The starting design was a 90-residue helical minibinder, modelled against a urease-associated protein from Hyphomicrobiales. All structures and binding outcomes described here were computational predictions, not measurements.

Target: MLRPAALGLLVGVPVAVSAAEADCTQAPNQTEANICAAHNFAQADAELNRRYAALRDKLDSTGRHNLVAAQRVWIAFRDLECNLRTGYDTTTPEANGTIAPLLVGTCKTQLTRQRIQDLTAQITCPGGDLTCTP

Starting binder: MSRRERLRRLQRAIQALYEEARQQIDDPDYFPYGSGAETAFQILQSIRDDDPGPSAILKGLQRYFISDDPRVKARIAEEILRMLEELIEE

Folding the sequences together gives this model.
């Protein structure tokens, strides 16, 4: 009795990649790579702020207060963390190499994509709902 | 779409970014959607460019989005708008 093994269909779950994010390492020069990174970040930042607004609209006044405070601090964290990760010199900005916008923009995009996931989970499971699973 | 019409669409997109930066200055709890950003990038990237005007605007747009300071963003957007006015008048 031949049983075809369904085990031949062990397909790993694909890692979700934003369809809008371009690979800036393929740019023909540094100027184009920097522009590519800024475009990726602009798209991620716009999506983040749409998720923020959607979450804000679902929260009561206490939740909105906490969301605004958390988001302000998180944006400051993102900017400072990306300076740390890329070695960006904020005291002598002209000393940074021409690659700095690519590195900073790519870092900000990465952190912003993670924050989008975090806020999206809150939209489906607003704080205080102990029966909700993200 | 003609070059002039594309430049006017771009001008409107940059005006929207300028207004968002101005609103961030007035309200630090405002988080802009980047209205017009995708239109601006698409128009600028679609223009085949032996012309230094559009190339300078792309570099300005890159500086706009990487900047953390809404006052700097507003200044950059104003610079881009001035460059666009000159290109449209040519």
């Amino acid at each position: 009795m031949l049983r075809p093994a369904a085990l031949g269909l062990l397909v790993g779950v694909p890692v979700a990649v934003s369809a809008a994010e371009a690979d800036c390492t393929q740019a023909p020069n540094q100027t184009e790579a920097n522009i590519c990174a800024a475009h990726n970040f602009a798209q991620a930042d716009a999506e983040l702020n749409r998720r923020y607004a959607a979450l804000r609209d679902k929260l009561d006044s206490t939740g909105r207060h906490n969301l605004v405070a958390a988001q302000r601090v998180w944006i400051a964290f993102r900017d400072l963390e990306c300076n740390l990760r890329t070695g960006y010199d904020t005291t002598t900005p002209e000393a940074n190499g021409t690659i700095a916008p690519l590195l900073v923009g790519t870092c900000k995009t990465q952190l912003t994509r993670q924050r989008i996931q975090d806020l999206t989970a809150q939209i489906t499971c607003p704080g205080g709902d102990l029966t909700c699973t993200p | 779409m003609s070059r002039r019409e594309r430049l006017r669409r771009l001008q409107r997109a940059i005006q929207a970014l300028y207004e968002e930066a101005r609103q961030q200055i007035d309200d630090p709890d405002y988080f802009p959607y980047g209205s017009g950003a995708e239109t601006a990038f698409q128009i600028l990237q679609s223009i085949r460019d032996d012309d230094p005007g559009p190339s300078a605007i792309l570099k300005g747009l890159q500086r706009y989005f990487i900047s953390d300071d809404p006052r700097v963003k507003a200044r950059i957007a104003e610079e881009i708008l001035r460059m666009l006015e000159e290109l449209i008048e040519e």

The binder's second and third helices lay against the target helix bearing Ile35, Ala38, His39 and Ala42, with helix 3 also reaching target Pro101 and Lys108. The loop before helix 2 set binder Phe31 among target Tyr52, Gln71 and Ile75. Each mutant was compared with the baseline, meaning the best design up to that point.

The first mutant combined F41L in helix 2 with L58M in helix 3. Binder Phe41 had rested on target Ala38, His39 and Ala42, and Leu58 on target Ile35. The pair was predicted to be strongly deleterious. No reliable pose emerged, perhaps because leucine could not cover the surface that the ring had.

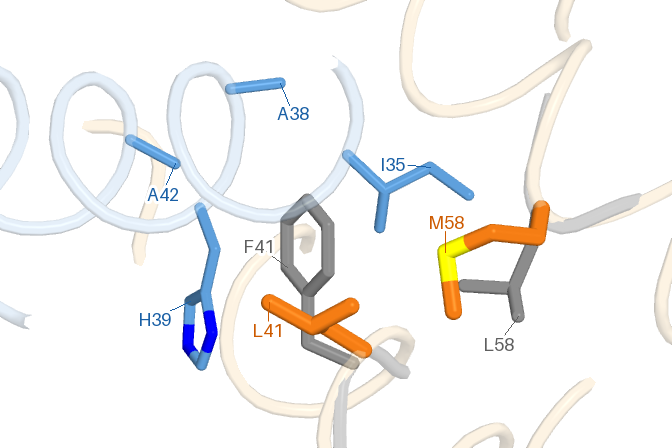
F41L and L58M overlaid on the baseline pose, with old side chains gray, new ones orange, and target Ile35, Ala38, His39 and Ala42 blue. Only one of the repeated predictions is pictured each time, with dashes for its possible hydrogen bonds; some don't hold up in repeat predictions, and the text doesn't count them.

Next came F31Y, E38Q, K59M and F65Y. Besides the Phe31 site, these edits involved Glu38's hydrogen bonds to target His39 and Gln43, Lys59's contact with target Thr31, and Phe65's with target Ala42. The prediction was strongly deleterious, and the binder could not be placed with confidence. Burying two new hydroxyls may have been costly.

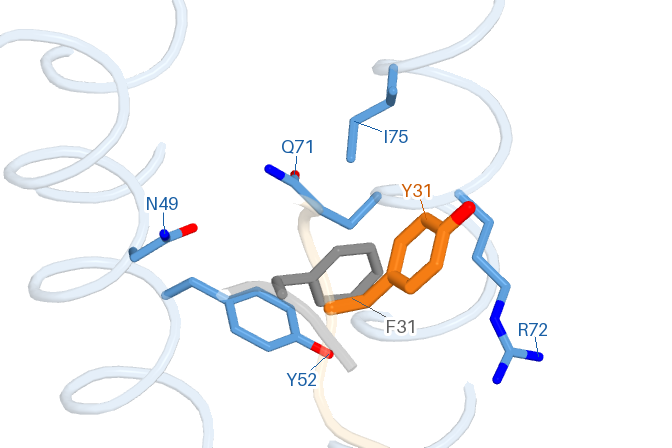
F31Y beside target Tyr52, Gln71 and Ile75.

P32A, E38T, F41T and D68N changed two residues facing target His39, along with Pro32, backbone-bonded to target Asn49, and Asp68, salt-bridged to target Lys108. This set was predicted to be highly deleterious. Ala32 kept the backbone bond and Thr41 hydrogen-bonded to target His39, but Thr38 made only glancing contact and the salt bridge disappeared. The threonines probably filled the space poorly.

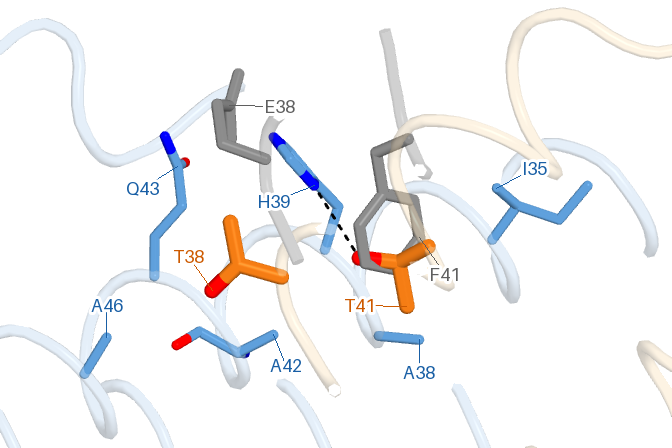
F41T and E38T near target Ala38, His39, Ala42 and Gln43.

In helix 3, K59D replaced the lysine on target Thr31, and R63W an arginine with no lasting partner. Together they were predicted to be deleterious. Trp63 found target Pro101 while Asp59 lost contact, so one edit may have masked a gain from the other.

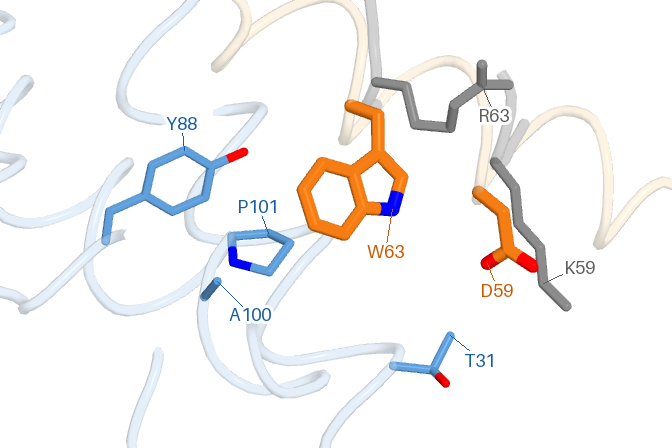
R63W and K59D with target Thr31, Ala100 and Pro101.

Another mutant carried D29S, Y33M, E38K and D68S. Asp29 and Asp68 had paired with target Arg72 and Lys108, Glu38 with target His39 and Gln43, and Tyr33 had lain along target Asn49, Arg50 and Ala53. The predicted effect was severely deleterious, leaving no trustworthy pose. Removing three interacting carboxylates at once was a plausible cause.

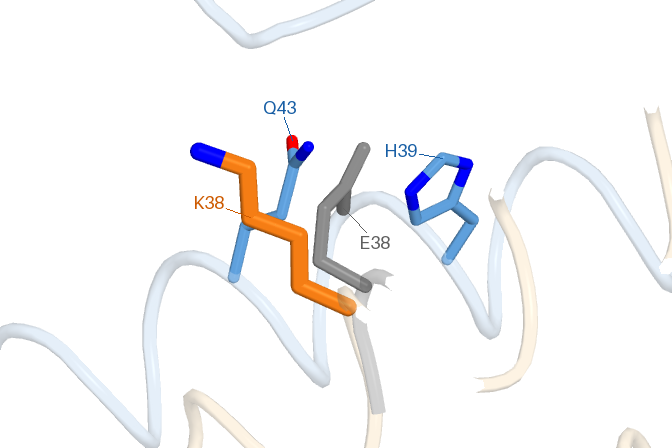
E38K overlaid on the baseline pose by target His39 and Gln43.

G34Y, Q45Y, R63W and F65L followed. Loop residue Gly34, like Arg63, had no stable contact, Gln45 in helix 2 hydrogen-bonded to target His39, and Phe65 touched target Ala42. This mutant was predicted to be strongly beneficial, and all four edits entered the baseline. Tyr34 lay against target Phe41 and Asp45, Tyr45 against target His39, Trp63 against target Pro101, and Leu65 against target Ala38 and Phe41. Aromatic faces pack well against other rings, including proline's, so added burial probably helped, although no single edit could be credited.

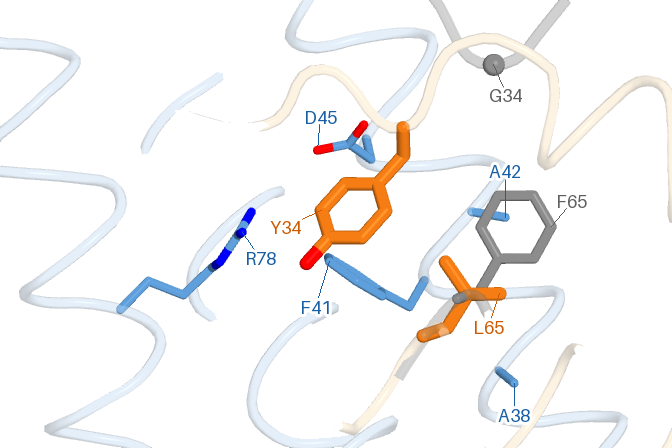
F65L and G34Y around target Ala38, Phe41 and Asp45.

On that background, I43T altered a helix 2 residue with no regular target contact, and Q62A shortened a helix 3 glutamine lodged among target Asn34, Ile35, Ala38 and Pro101. The prediction was beneficial, and both edits were carried forward. Ala62 only grazed those neighbours and Thr43 stayed out of contact, but Tyr45 gained a hydrogen bond to target His39 and Trp63 reached target Ala100. A smaller residue at 62 may have let the surrounding side chains settle.

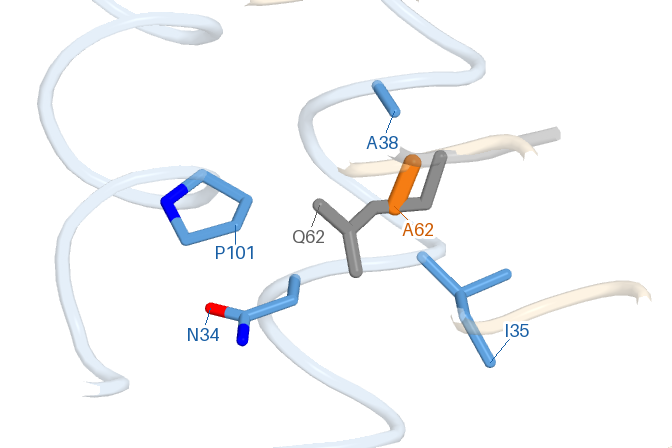
Q62A among target Asn34, Ile35, Ala38 and Pro101.

D29M and A62Q then replaced the loop aspartate on target Arg72 and restored glutamine in place of the lightly touching alanine. They were predicted to be strongly deleterious. Met29 still met target Arg72, and Gln62 bonded to the backbone of target Ile35, yet Tyr45's hydrogen bond and Trp63's contact with target Ala100 vanished. That fitted crowding at 62, though losing a negative charge near arginine could also have mattered.

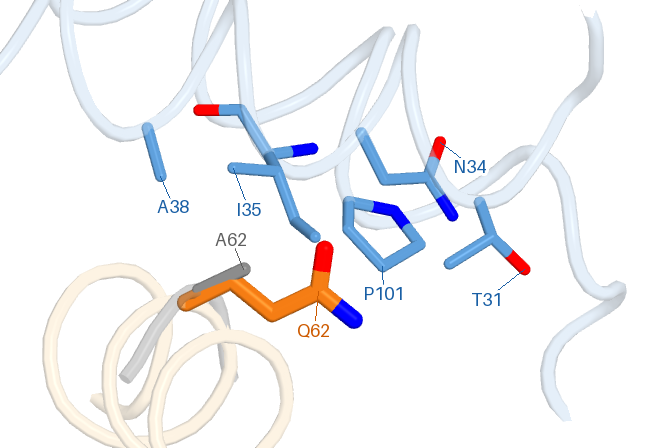
A62Q beside target Asn34, Ile35 and Pro101.

Y45M and R48H both fell in helix 2, where Tyr45 contacted target Ile35 and His39 and Arg48 formed a salt bridge with target Glu32. The computed effect was deleterious. Met45 merely brushed its neighbours and His48 held no partner, suggesting that neither the ring's packing nor the charge pair had been replaced.

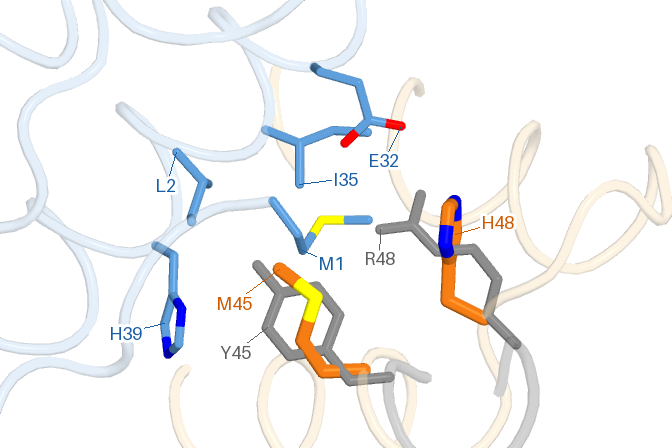
Y45M and R48H facing target Glu32, Ile35 and His39.

Y45M also appeared with P32G, W63R and L65A. Beyond Tyr45's site, Pro32 had skimmed target Ile75, Trp63 had covered target Ala100 and Pro101, and Leu65 had met target Ala38. The four were predicted to be markedly deleterious. Met45 touched target His39, but Arg63 disengaged, Gly32 and Ala65 hardly made contact, and binder Ile66 lost target Tyr88 and Val104. The hydrophobic interface had probably become too thin.

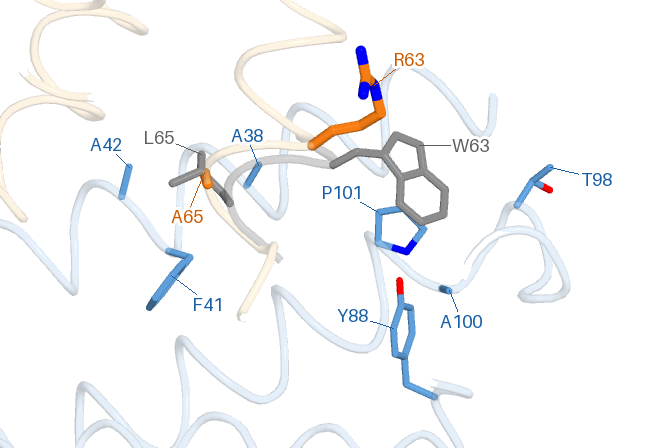
W63R and L65A with target Ala38, Phe41, Ala100 and Pro101.

P32Y and R48S exchanged the proline near target Ile75 and the arginine paired with target Glu32. A strongly deleterious effect was predicted. Tyr32 touched as lightly as proline had, Ser48 reached nothing consistently, and Tyr45 slipped off target Ile35. The larger loop residue apparently offered nothing to offset the lost salt bridge.

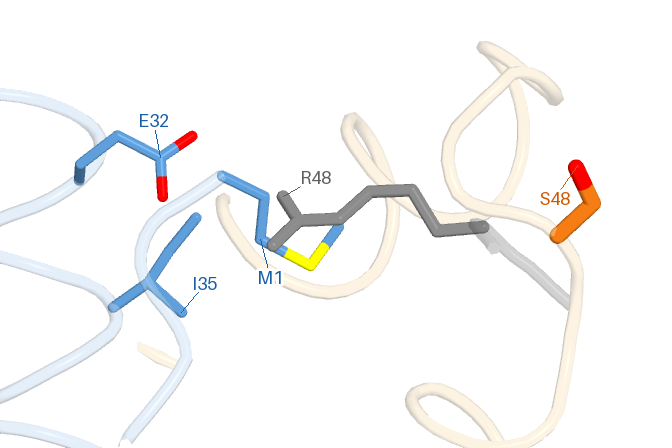
R48S near target Glu32 and Ile35.

Y45Q, A62Q and W63R restored three starting residues around target Ile35, His39 and Pro101, while K59N replaced the lysine on target Thr31. This combination was predicted to be highly deleterious. Of the four new side chains, only Gln62 stayed on the target, again suggesting that the rings at 45 and 63 supplied useful packing.

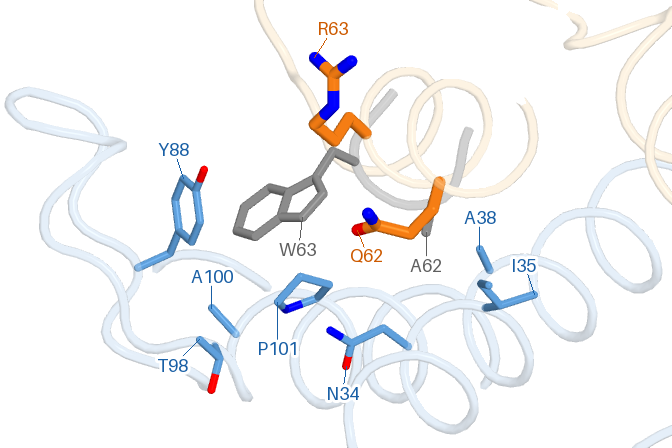
A62Q and W63R by target Asn34, Ala38, Ala100 and Pro101.

I66M and D68S changed the end of helix 3 and the following loop. Ile66 had nestled against target Tyr88, Pro101 and Val104, with a backbone hydrogen bond to target Lys108, while Asp68 touched target Asp79 and bonded to target Asn83. The prediction was neutral, so the baseline stayed. Met66 and Ser68 reproduced those contacts, which probably explained the tolerance.

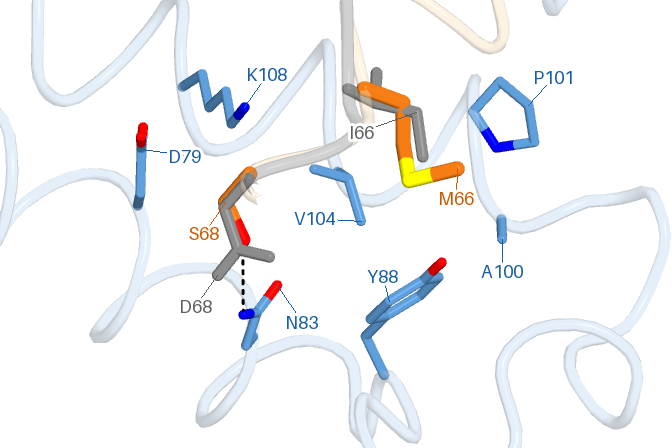
I66M and D68S with target Asp79, Asn83, Tyr88 and Val104.

Y33R, Y45W, K59N and L65M replaced residues touching target Asn49, His39, Thr31 and Ala38, respectively. These edits were predicted to be neutral overall and were not kept. Arg33 retained the backbone bond to target Asn49, Asn59 made little contact, and Met65 spread across target Ala38, Phe41 and Ala42. Trp45 preserved both packing and the bond to target His39, plausibly because tryptophan, like tyrosine, combines a ring with a hydrogen-bond donor.

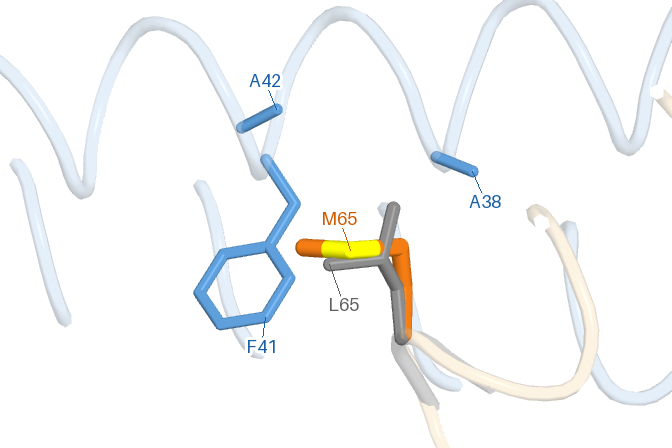
L65M against target Ala38, Phe41 and Ala42.

Y45F, R48L, D49G and K59M involved the tyrosine on target His39, the arginine on target Glu32, an aspartate without a target partner, and the lysine on target Thr31. The mutant was predicted to be deleterious. Phe45 still packed and Met59 added contacts with target Asn34 and Ile35, but the tyrosine's hydrogen bond and the salt bridge were gone. Those polar losses may have outweighed the packing, and glycine could have loosened helix 2.

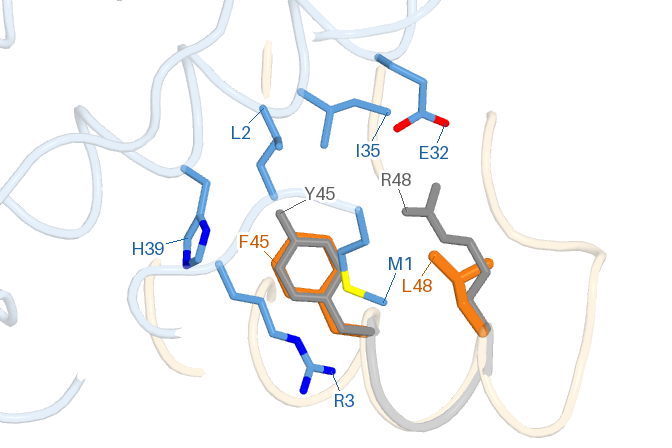
Y45F and R48L beside target Glu32, Ile35 and His39.

F41G, Y45D, A62L and W63V changed the two rings on target His39, the alanine near target Ile35 and the tryptophan on target Pro101. Their predicted effect was severely deleterious. No dependable pose remained to inspect, but removing three aromatic side chains likely stripped away much of the buried surface.

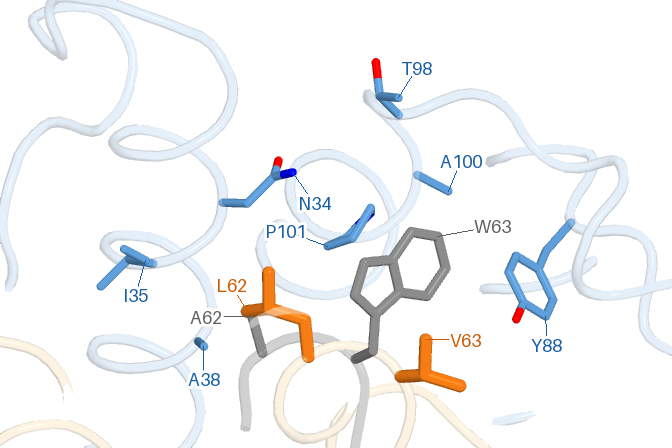
A62L and W63V near target Ile35, Ala38 and Pro101.

A16E, P32M, E38A and K59E came together. Ala16 in helix 1 had no stable contact, Pro32 grazed target Ile75, Glu38 bonded to target His39, and Lys59 leaned on target Thr31. The result was predicted to be strongly deleterious. Glu59 gained hydrogen bonds to target Thr31 and Asn34, and Ala38 of the binder touched target Ala42, but Glu16 and Met32 had no partners. The binder loop also lost contacts with target Asn49, Tyr52 and Arg72, which, along with Glu38's missing bond, may have cost more than was gained.

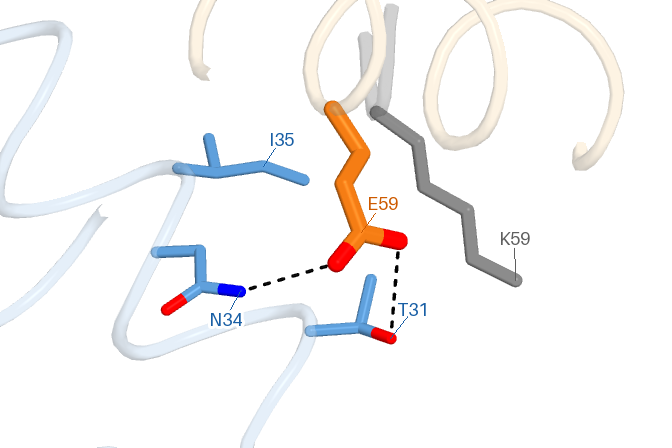
K59E with target Thr31, Asn34 and Ile35.

F31H, F41Y, K59R and I66L swapped residues seated on target Ile75, His39, Thr31 and Val104, respectively, for similarly sized ones. The set was predicted to be highly deleterious. Without a credible pose, contacts could not explain why, though more polar rings might have suited the two phenylalanine sites poorly.

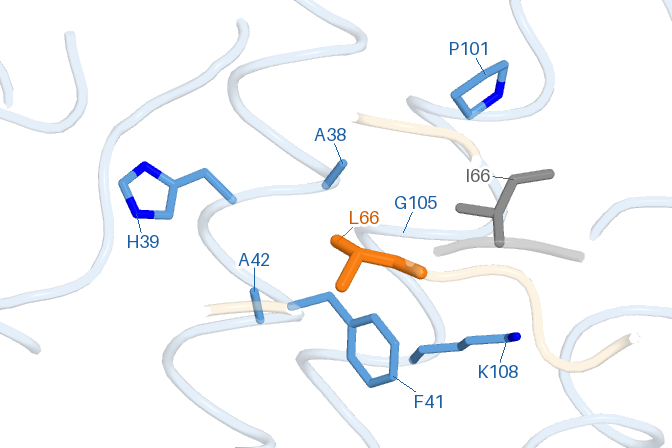
I66L overlaid on the baseline pose near target Pro101, Gly105 and Lys108.

The best design overall was the baseline carrying G34Y, I43T, Q45Y, Q62A, R63W and F65L. Together these edits were predicted to be strongly beneficial relative to the start, and the interface was modelled with confidence.

Final binder: MSRRERLRRLQRAIQALYEEARQQIDDPDYFPYYSGAETAFQTLYSIRDDDPGPSAILKGLAWYLISDDPRVKARIAEEILRMLEELIEE

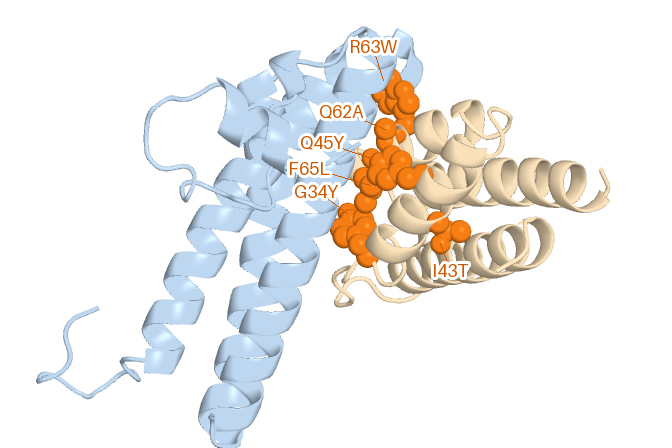
The final complex, with the target pale blue, the binder pale orange and side chains that differ from the start as orange spheres.

Because every mutant carried several edits, the preferences of individual positions remained inferences. The predictions favored a broad aromatic face on the binder: Phe31 against target Tyr52 and Ile75, Tyr34 against target Phe41, binder Phe41 across target Ala38, His39 and Ala42, and Trp63 over target Pro101. They also favored a hydrogen-bonding ring, tyrosine or tryptophan, at 45, a small residue at 62, and leucine or methionine at 65 beside isoleucine or methionine at 66. The preferred polar partners were Glu38 for target His39 and Arg48 for target Glu32, while binder positions 33, 59 and 68 accepted some variation. The changes to avoid, by these predictions, were shrinking the rings at 41, 45 and 63, making Phe31 or Phe41 of the binder more polar, enlarging Ala62, and giving up Glu38 or Arg48.